The target is a YgfZ/GcvT domain-containing protein from Thiococcus pfennigii, or possibly one domain of it. The site spans several strands and their neighbouring helices and loops.

Target sequence: MNTDWQAFLDSQGGRIGDDGAAHFDSAPAEPACAVVDLSHLGLNAVSGPEAQDFLQGQLSNDLRELTATHTQLSSHCSPKGRMLANFRVLRFDERFLLILPRAQLETLLKRLRMFLLRAKATIEDASDALVCMGLVGDCANASLTHAFGSLPEALNAMVRAGDTALIRIPD

Starting design, a 63-residue minibinder: MTRRERVERVRERYRRRYGGEPKEADVEAALALDWLLEQVFPDVPVVPYKSYEEALNLQIIVR

The two are predicted to dock like this:
Amino acid sequence: MNTDWQAFLDSQGGRIGDDGAAHFDSAPAEPACAVVDLSHLGLNAVSGPEAQDFLQGQLSNDLRELTATHTQLSSHCSPKGRMLANFRVLRFDERFLLILPRAQLETLLKRLRMFLLRAKATIEDASDALVCMGLVGDCANASLTHAFGSLPEALNAMVRAGDTALIRIPD
Amino acid sequence: MTRRERVERVRERYRRRYGGEPKEADVEAALALDWLLEQVFPDVPVVPYKSYEEALNLQIIVR
Repeated sequence: MNTDWQAFLDSQGGRIGDDGAAHFDSAPAEPACAVVDLSHLGLNAVSGPEAQDFLQGQLSNDLRELTATHTQLSSHCSPKGRMLANFRVLRFDERFLLILPRAQLETLLKRLRMFLLRAKATIEDASDALVCMGLVGDCANASLTHAFGSLPEALNAMVRAGDTALIRIPD
Repeated sequence: MTRRERVERVRERYRRRYGGEPKEADVEAALALDWLLEQVFPDVPVVPYKSYEEALNLQIIVR
């Protein structure tokens, strides 16, 4: 886990469990707006000049539909079409980021590396650098709109400023 | 606080924690997170994922 995020969660009364997520002894009753720790999620980063072609061959959805403003949900399937893992895919500069539960991350890494062969691509676990949080309610919307210029409107849409991305998910 | 002062705060925090100098990318990520926590969410409670997983409407990623 990112150590600045861990220090913040500790300051809020959170404790990091073996699952990589923060656990709280109590929570406010019915907050209209809140921040949620999503540290149970991990991150595979895929980079290199052949990263897109490699992933296009391994993932169920067409990576060419990814843009600077749109993410996708995708999967890795067996040769018989059995779904083995589900994840969010986004393009972040020259890298593809696959976001999924930490419990599944090592297994996905091992499977993708089996098919890497001589592809000019690198696959790494980047989960320790990741800060992932979620929002409930809309109290931060004005501040986020000011900082990012807009909020993502459509499902799976993304708005980015520097090293920070906002992604619209279903409520 | 100026950007220079925020950068030095991040570098000093890193030195205390790890004993060396951070990479520029690590500094930029820490500045982004500090900004979110101090300017965007100063009074917003942090709640357990399990209790709120179905009410999430936005995901935020800092790298």

The structures and the direction of every binding change come from computation, with no measurement to confirm them. Each trial alters the working design, initially the starting one, which is replaced only where stated.

Problem 1. What does R17Q/N57I/V62I do to the binder?

Solution. It ranks worse. Gln17, in the first helix, loses arginine's salt bridge to target Asp4. The binder's strand appears to slip: position 57 pairs with target Met133 instead of Leu135 and Ile169, and position 62 no longer pairs with Val131.

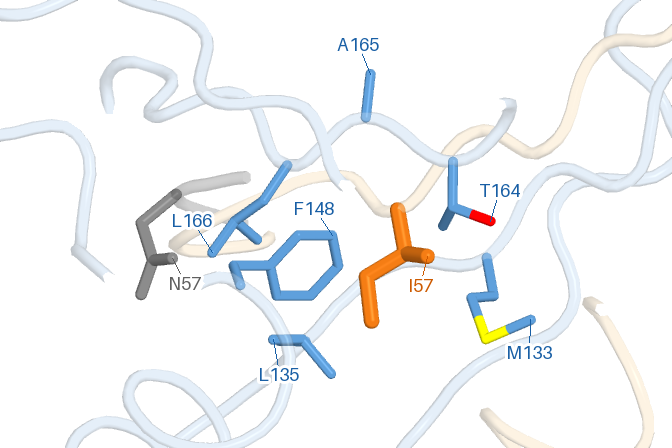
N57I near target Met133 and Leu135, with the old binder overlaid on the new pose (old side chain gray, new orange, target blue). Dashes in these pictures mark polar contacts in a single prediction; the text follows the consensus of the predictions, so the two can differ.

Problem 2. How does V47T/I60P fare?

Solution. It is predicted to impair binding severely, and no reliable pose emerges. Binder Val47 and Ile60 had backbone hydrogen bonds with target Val35 and Met133, respectively. Proline lacks an amide hydrogen and probably disrupts the strand, though Thr47 may contribute.

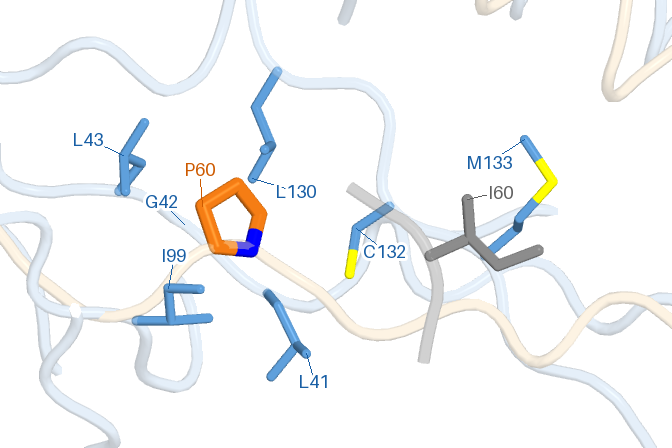
I60P overlaid on the earlier pose, near target Cys132 and Met133.

Problem 3. What follows from P45S/V46F/Y49K?

Solution. Predicted affinity is about unchanged. In the binder's loop, Ser45 adds a backbone bond to target Cys33, and the larger Phe46 reaches Trp5, Leu9 and Val35. Binder Lys49 loses tyrosine's contact with target Leu38, so gains and losses may cancel.

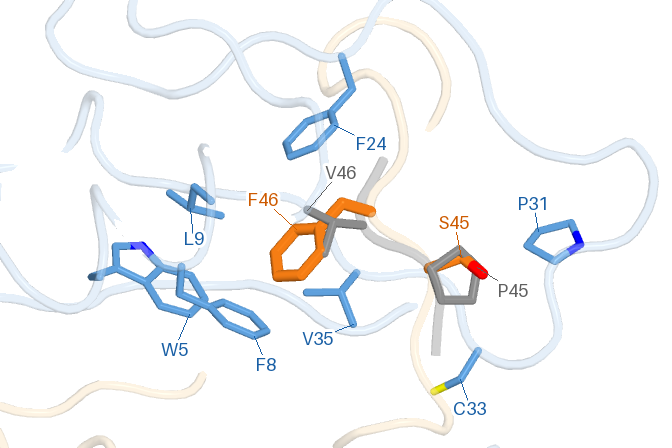
V46F and P45S near target Trp5, Phe8 and Cys33.

Problem 4. What is the effect of L56I/N57R?

Solution. It ranks about the same. Binder Arg57 gains a salt bridge to target Asp171 but lacks asparagine's hydrogen bond to Gly137. Just before the strand, Ile56 loses contact with target Ile169.

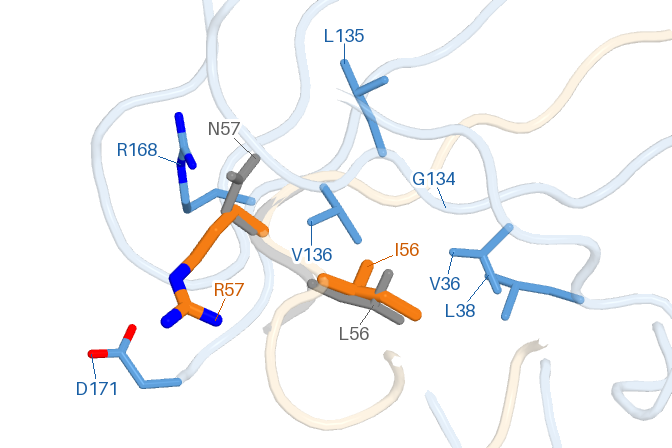
N57R and L56I near target Val36 and Asp171.

Problem 5. What happens with F41Y/V46M/L58V?

Solution. It ranks far worse, with no dependable pose. Binder Phe41 and Leu58 both lay against target Leu135, and Val46 against Phe8. Adding a hydroxyl at 41 or shortening 58 could spoil this nonpolar packing.

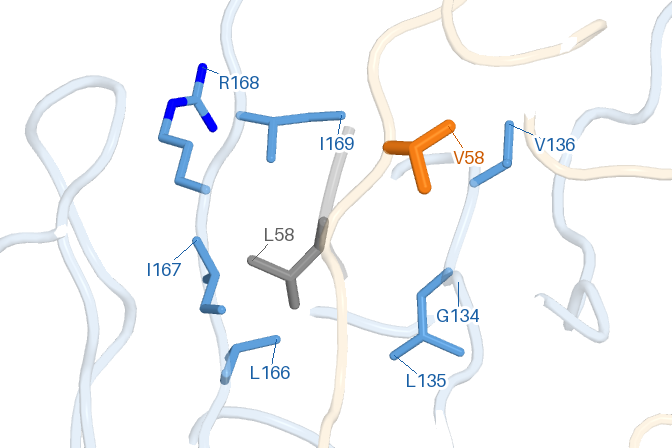
L58V near target Leu135 and Leu166.

Problem 6. How does the binder respond to N57P/Q59Y/I60R?

Solution. The changes are predicted to be very damaging, leaving the pose uncertain. Proline plausibly disrupts backbone pairing at 57, while arginine brings charge where binder Ile60 met nonpolar target Met133, Leu135 and Leu166.

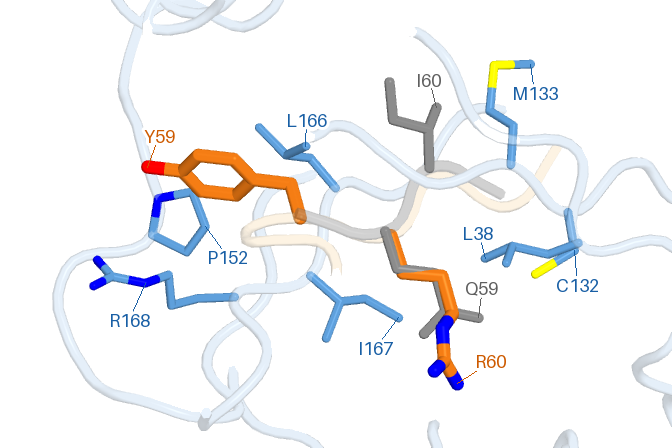
Q59Y and I60R near target Cys132, Met133 and Leu166.

Problem 7. What does L56A/N57R do?

Solution. It is predicted to improve binding and becomes the working design. Binder Arg57 again reaches target Asp171, while Ala56 keeps only Gly134 of leucine's partners. Only position 56 differs from trial 4, so alanine is favored over isoleucine here. The contacts do not explain why, though a small residue may ease entry into the strand.

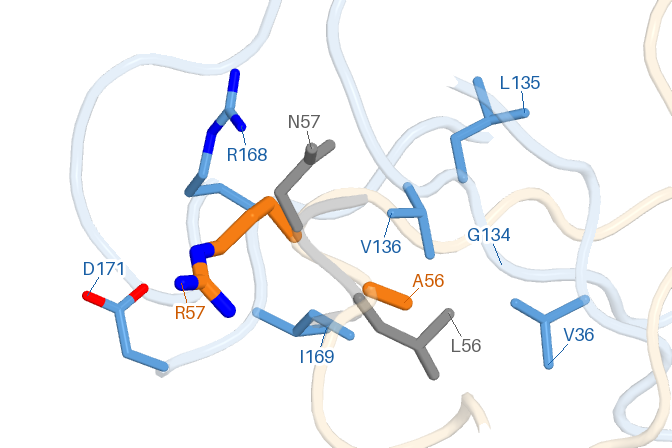
N57R and L56A near target Gly134 and Asp171.

Problem 8. What comes of L36H/Y49S/R63V?

Solution. Predicted affinity is much lower, and the binder cannot be placed reliably. Valine cannot keep terminal Arg63's salt bridge to target Asp163, and serine lacks the ring that binder Tyr49 laid against target Ala21 and His40. Either loss could matter; binder Leu36 made only marginal contact.

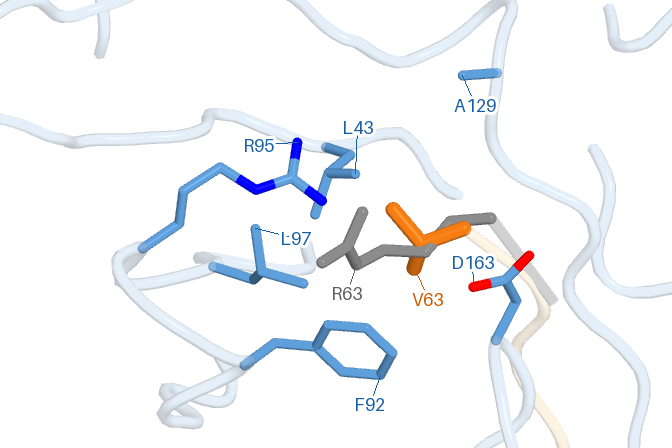
R63V near target Phe92, Arg95 and Asp163.

Problem 9. How does V47N/I61M/V62F rank?

Solution. It ranks far worse and yields no trustworthy pose. Binder Val47, Ile61 and Val62 all paired with the target's backbone, and Ile61 also touched target Ile99 and Ile167. Losing three beta-branched residues, which favor extended chains, may undermine that pairing.

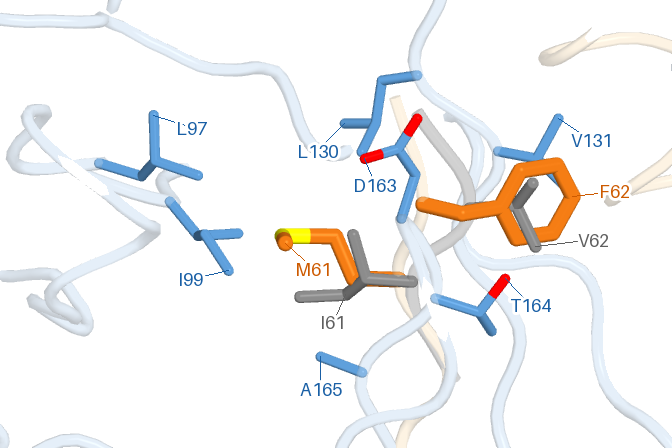
I61M and V62F near target Ile99, Val131 and Ala165.

Problem 10. What happens with R17K/F41W/Y52L?

Solution. The modelled interaction gets much weaker, without a credible pose. Tryptophan may crowd the space binder Phe41 filled beside target Val35, Met133 and Leu135. Leucine cannot reproduce binder Tyr52's hydrogen bond to target Pro28, although Lys17 retains positive charge.

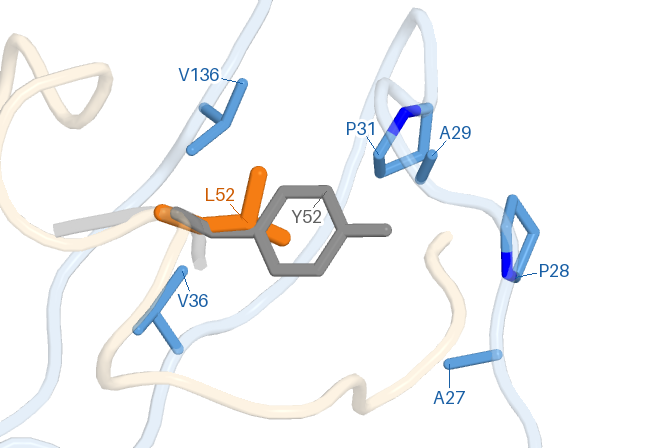
Y52L near target Pro28, Pro31 and Val36.

Problem 11. What is the effect of Y52S/I60G/R63N?

Solution. It is predicted to impair binding greatly, with the pose unresolved. Glycine removes the side chain that covered target Met133, Leu135 and Leu166, and probably loosens the strand. The binder also gives up the ring against target Pro31 and the charge facing Asp163.

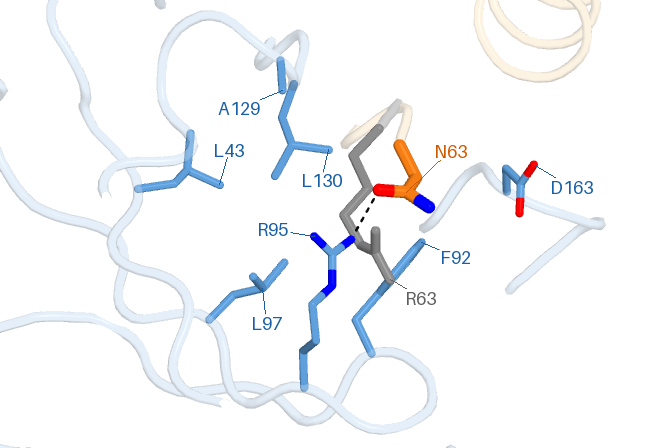
R63N near target Phe92, Arg95 and Asp163.

Problem 12. How does Y49T/R57W/L58Q fare?

Solution. It ranks far worse, with no convincing pose. Tryptophan cannot form binder Arg57's salt bridge to target Asp171, and polar glutamine may suit target Leu135 and Pro152 poorly. The ring beside target His40 goes too.

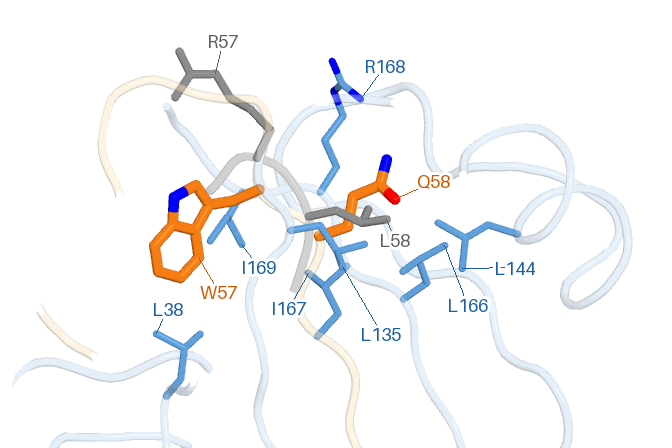
L58Q and R57W near target Leu135 and Arg168.

Problem 13. What does Y18E/V44L/L58Y do?

Solution. Predicted affinity is higher, making this the working design. Binder Tyr58 keeps leucine's contacts with target Leu135, Pro152 and Arg168 and adds Leu166, a plausible but unisolated source of the gain. Binder Glu18 still hydrogen-bonds to target Thr3, and Leu44 still lies along Cys33 to Val35.

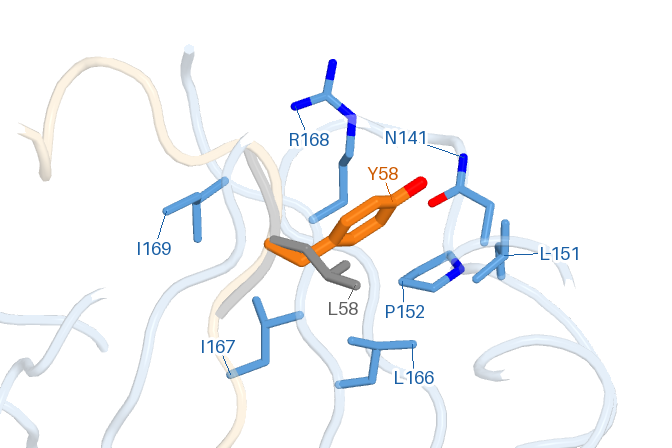
L58Y near target Pro152, Leu166 and Arg168.

Problem 14. What follows from L37F/A56N/V62F?

Solution. The modelled interaction gets weaker. Binder Phe37 adds contacts with target Val35 and Met133, and Phe62 with Thr164. However, Asn56 only grazes the target, and two first-helix hydrogen bonds to target Thr3 disappear. The extra bulk may unsettle the fit.

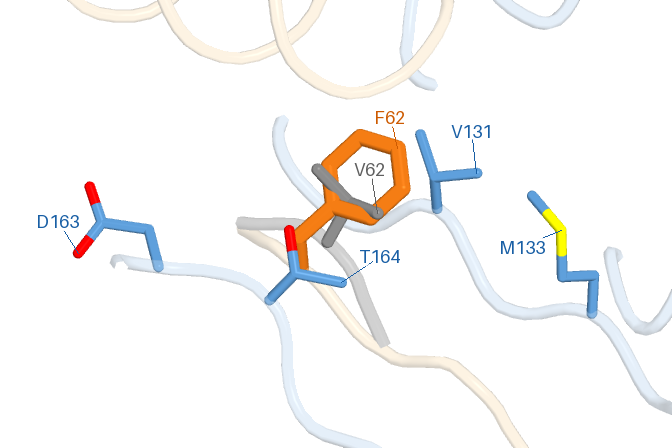
V62F near target Val131 and Thr164.

Problem 15. How does A29S/Q59E rank?

Solution. It is predicted to be tolerated, ranking about level. Binder Glu59 gains a salt bridge to target Arg88 but loses contact with Cys132, while position 29 stays off the interface. The cost of stripping water from the charges may offset their attraction.

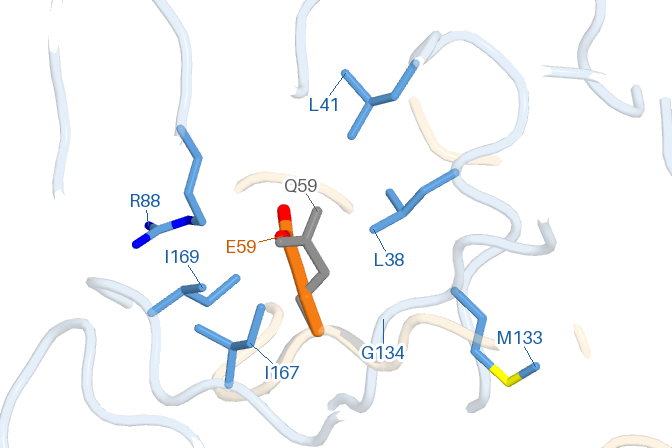
Q59E near target Arg88 and Ile169.

Problem 16. What comes of A56P/Y58V?

Solution. It is predicted to be damaging. Binder Val58 keeps its backbone bond but loses all of tyrosine's packing on target Leu135, Pro152, Leu166 and Arg168. That probably outweighs Pro56's new contacts with target Val36 and Val136.

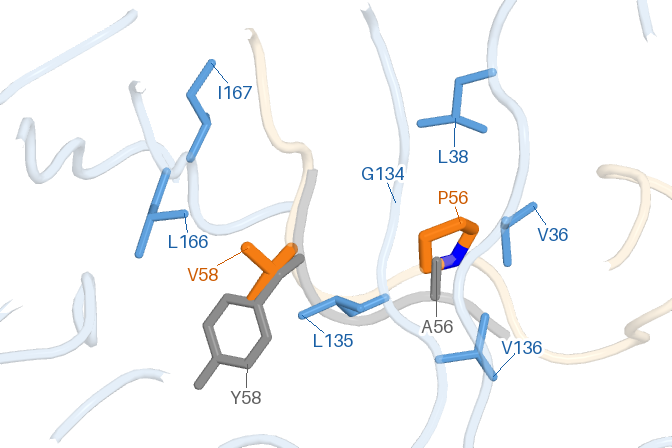
Y58V and A56P near target Val36, Leu135 and Leu166.

Problem 17. How does the binder respond to P48G/A55S/I60V?

Solution. The combination is predicted to be advantageous and becomes the working design. Binder Gly48 largely releases target Phe24, Ser55 stays against Val136, and Val60 keeps Met133 and Leu135 but loses Leu166. These contacts do not explain the gain. A slight resettling may, since binder Leu36 now reaches target Thr164 and Phe41 reaches Leu144.

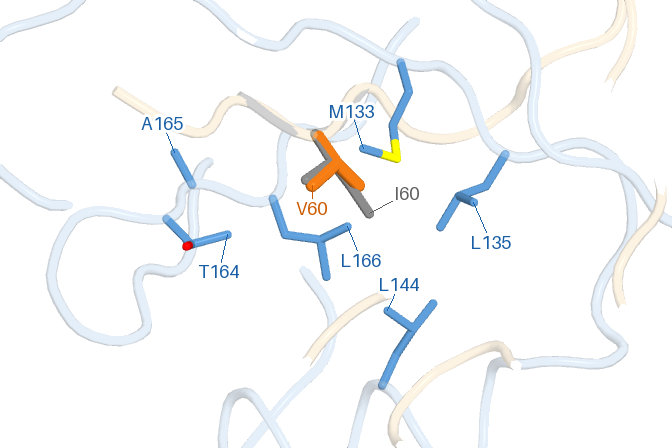
I60V near target Met133, Leu135 and Leu166.

Problem 18. What is the effect of R17W/E18D/V60A?

Solution. It ranks far worse. Binder Trp17 spreads along the target's first helix but loses the salt bridge to Asp4, and Asp18 makes no lasting contact. Ala60 keeps its backbone bond yet no longer packs against target Met133 and Leu135. Both anchors may matter.

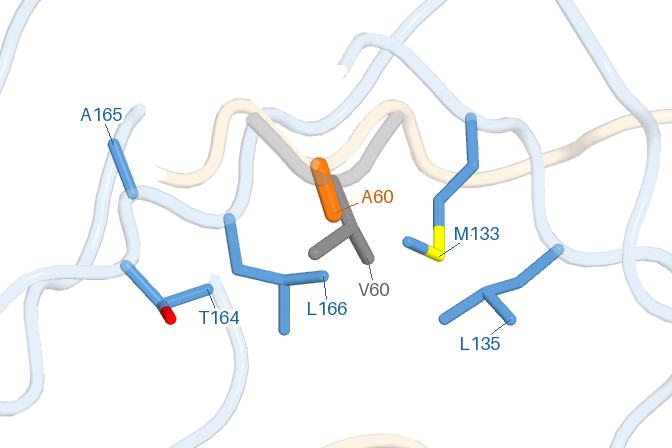
V60A near target Met133 and Leu135.

Problem 19. What does Q59E/V60I do?

Solution. Predicted affinity is lower, although binder Glu59 pairs with target Arg88 and Ile60 regains Leu166. Elsewhere, binder Arg13 loses its salt bridge to target Asp4. Glu59 was tolerated in trial 15, which hints that valine fits better at 60, but the backgrounds differ.

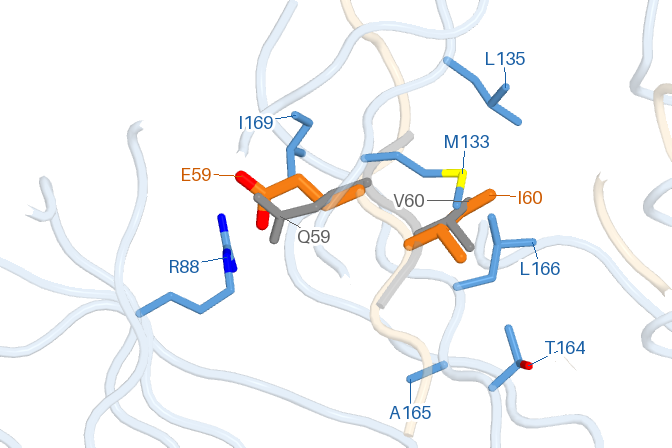
Q59E and V60I near target Arg88, Met133 and Leu166.

The best design comes from trial 17. It carries Y18E/V44L/P48G/A55S/L56A/N57R/L58Y/I60V and ranks far better than the start, with a confidently predicted interface.

Final sequence: MTRRERVERVRERYRRREGGEPKEADVEAALALDWLLEQVFPDLPVVGYKSYEESARYQVIVR

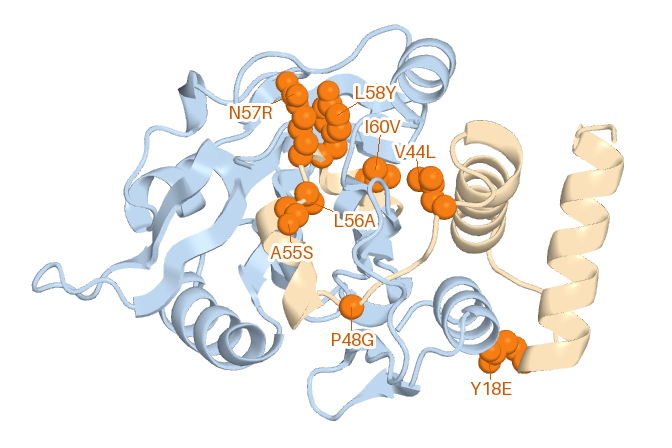
The final complex, with the target pale blue, the binder pale orange and side chains differing from the start as orange spheres.

Against this target, the predictions favor a binder whose strand, positions 57 to 62, pairs with the backbone of target Val131 to Leu135 and Ala165 to Ile169. They favor a small residue at 56, arginine at 57 near target Asp171, a large ring such as tyrosine at 58, and branched nonpolar residues at 60 and 61, with valine at 60 in the best design.

Beyond the strand, the favored design keeps Phe41 against target Met133 and Leu135, backbone pairing from binder positions 45 and 47 to target Val35 and Asp37, and binder Arg13 and Arg17 facing target Asp4.

Because changes came in groups, most individual preferences remain inferences. The predictions argue against proline within the strand, a tiny or charged residue at 60, a short or polar one at 58, and losing the charge at 17. Extra contacts or salt bridges alone do not reliably raise predicted affinity.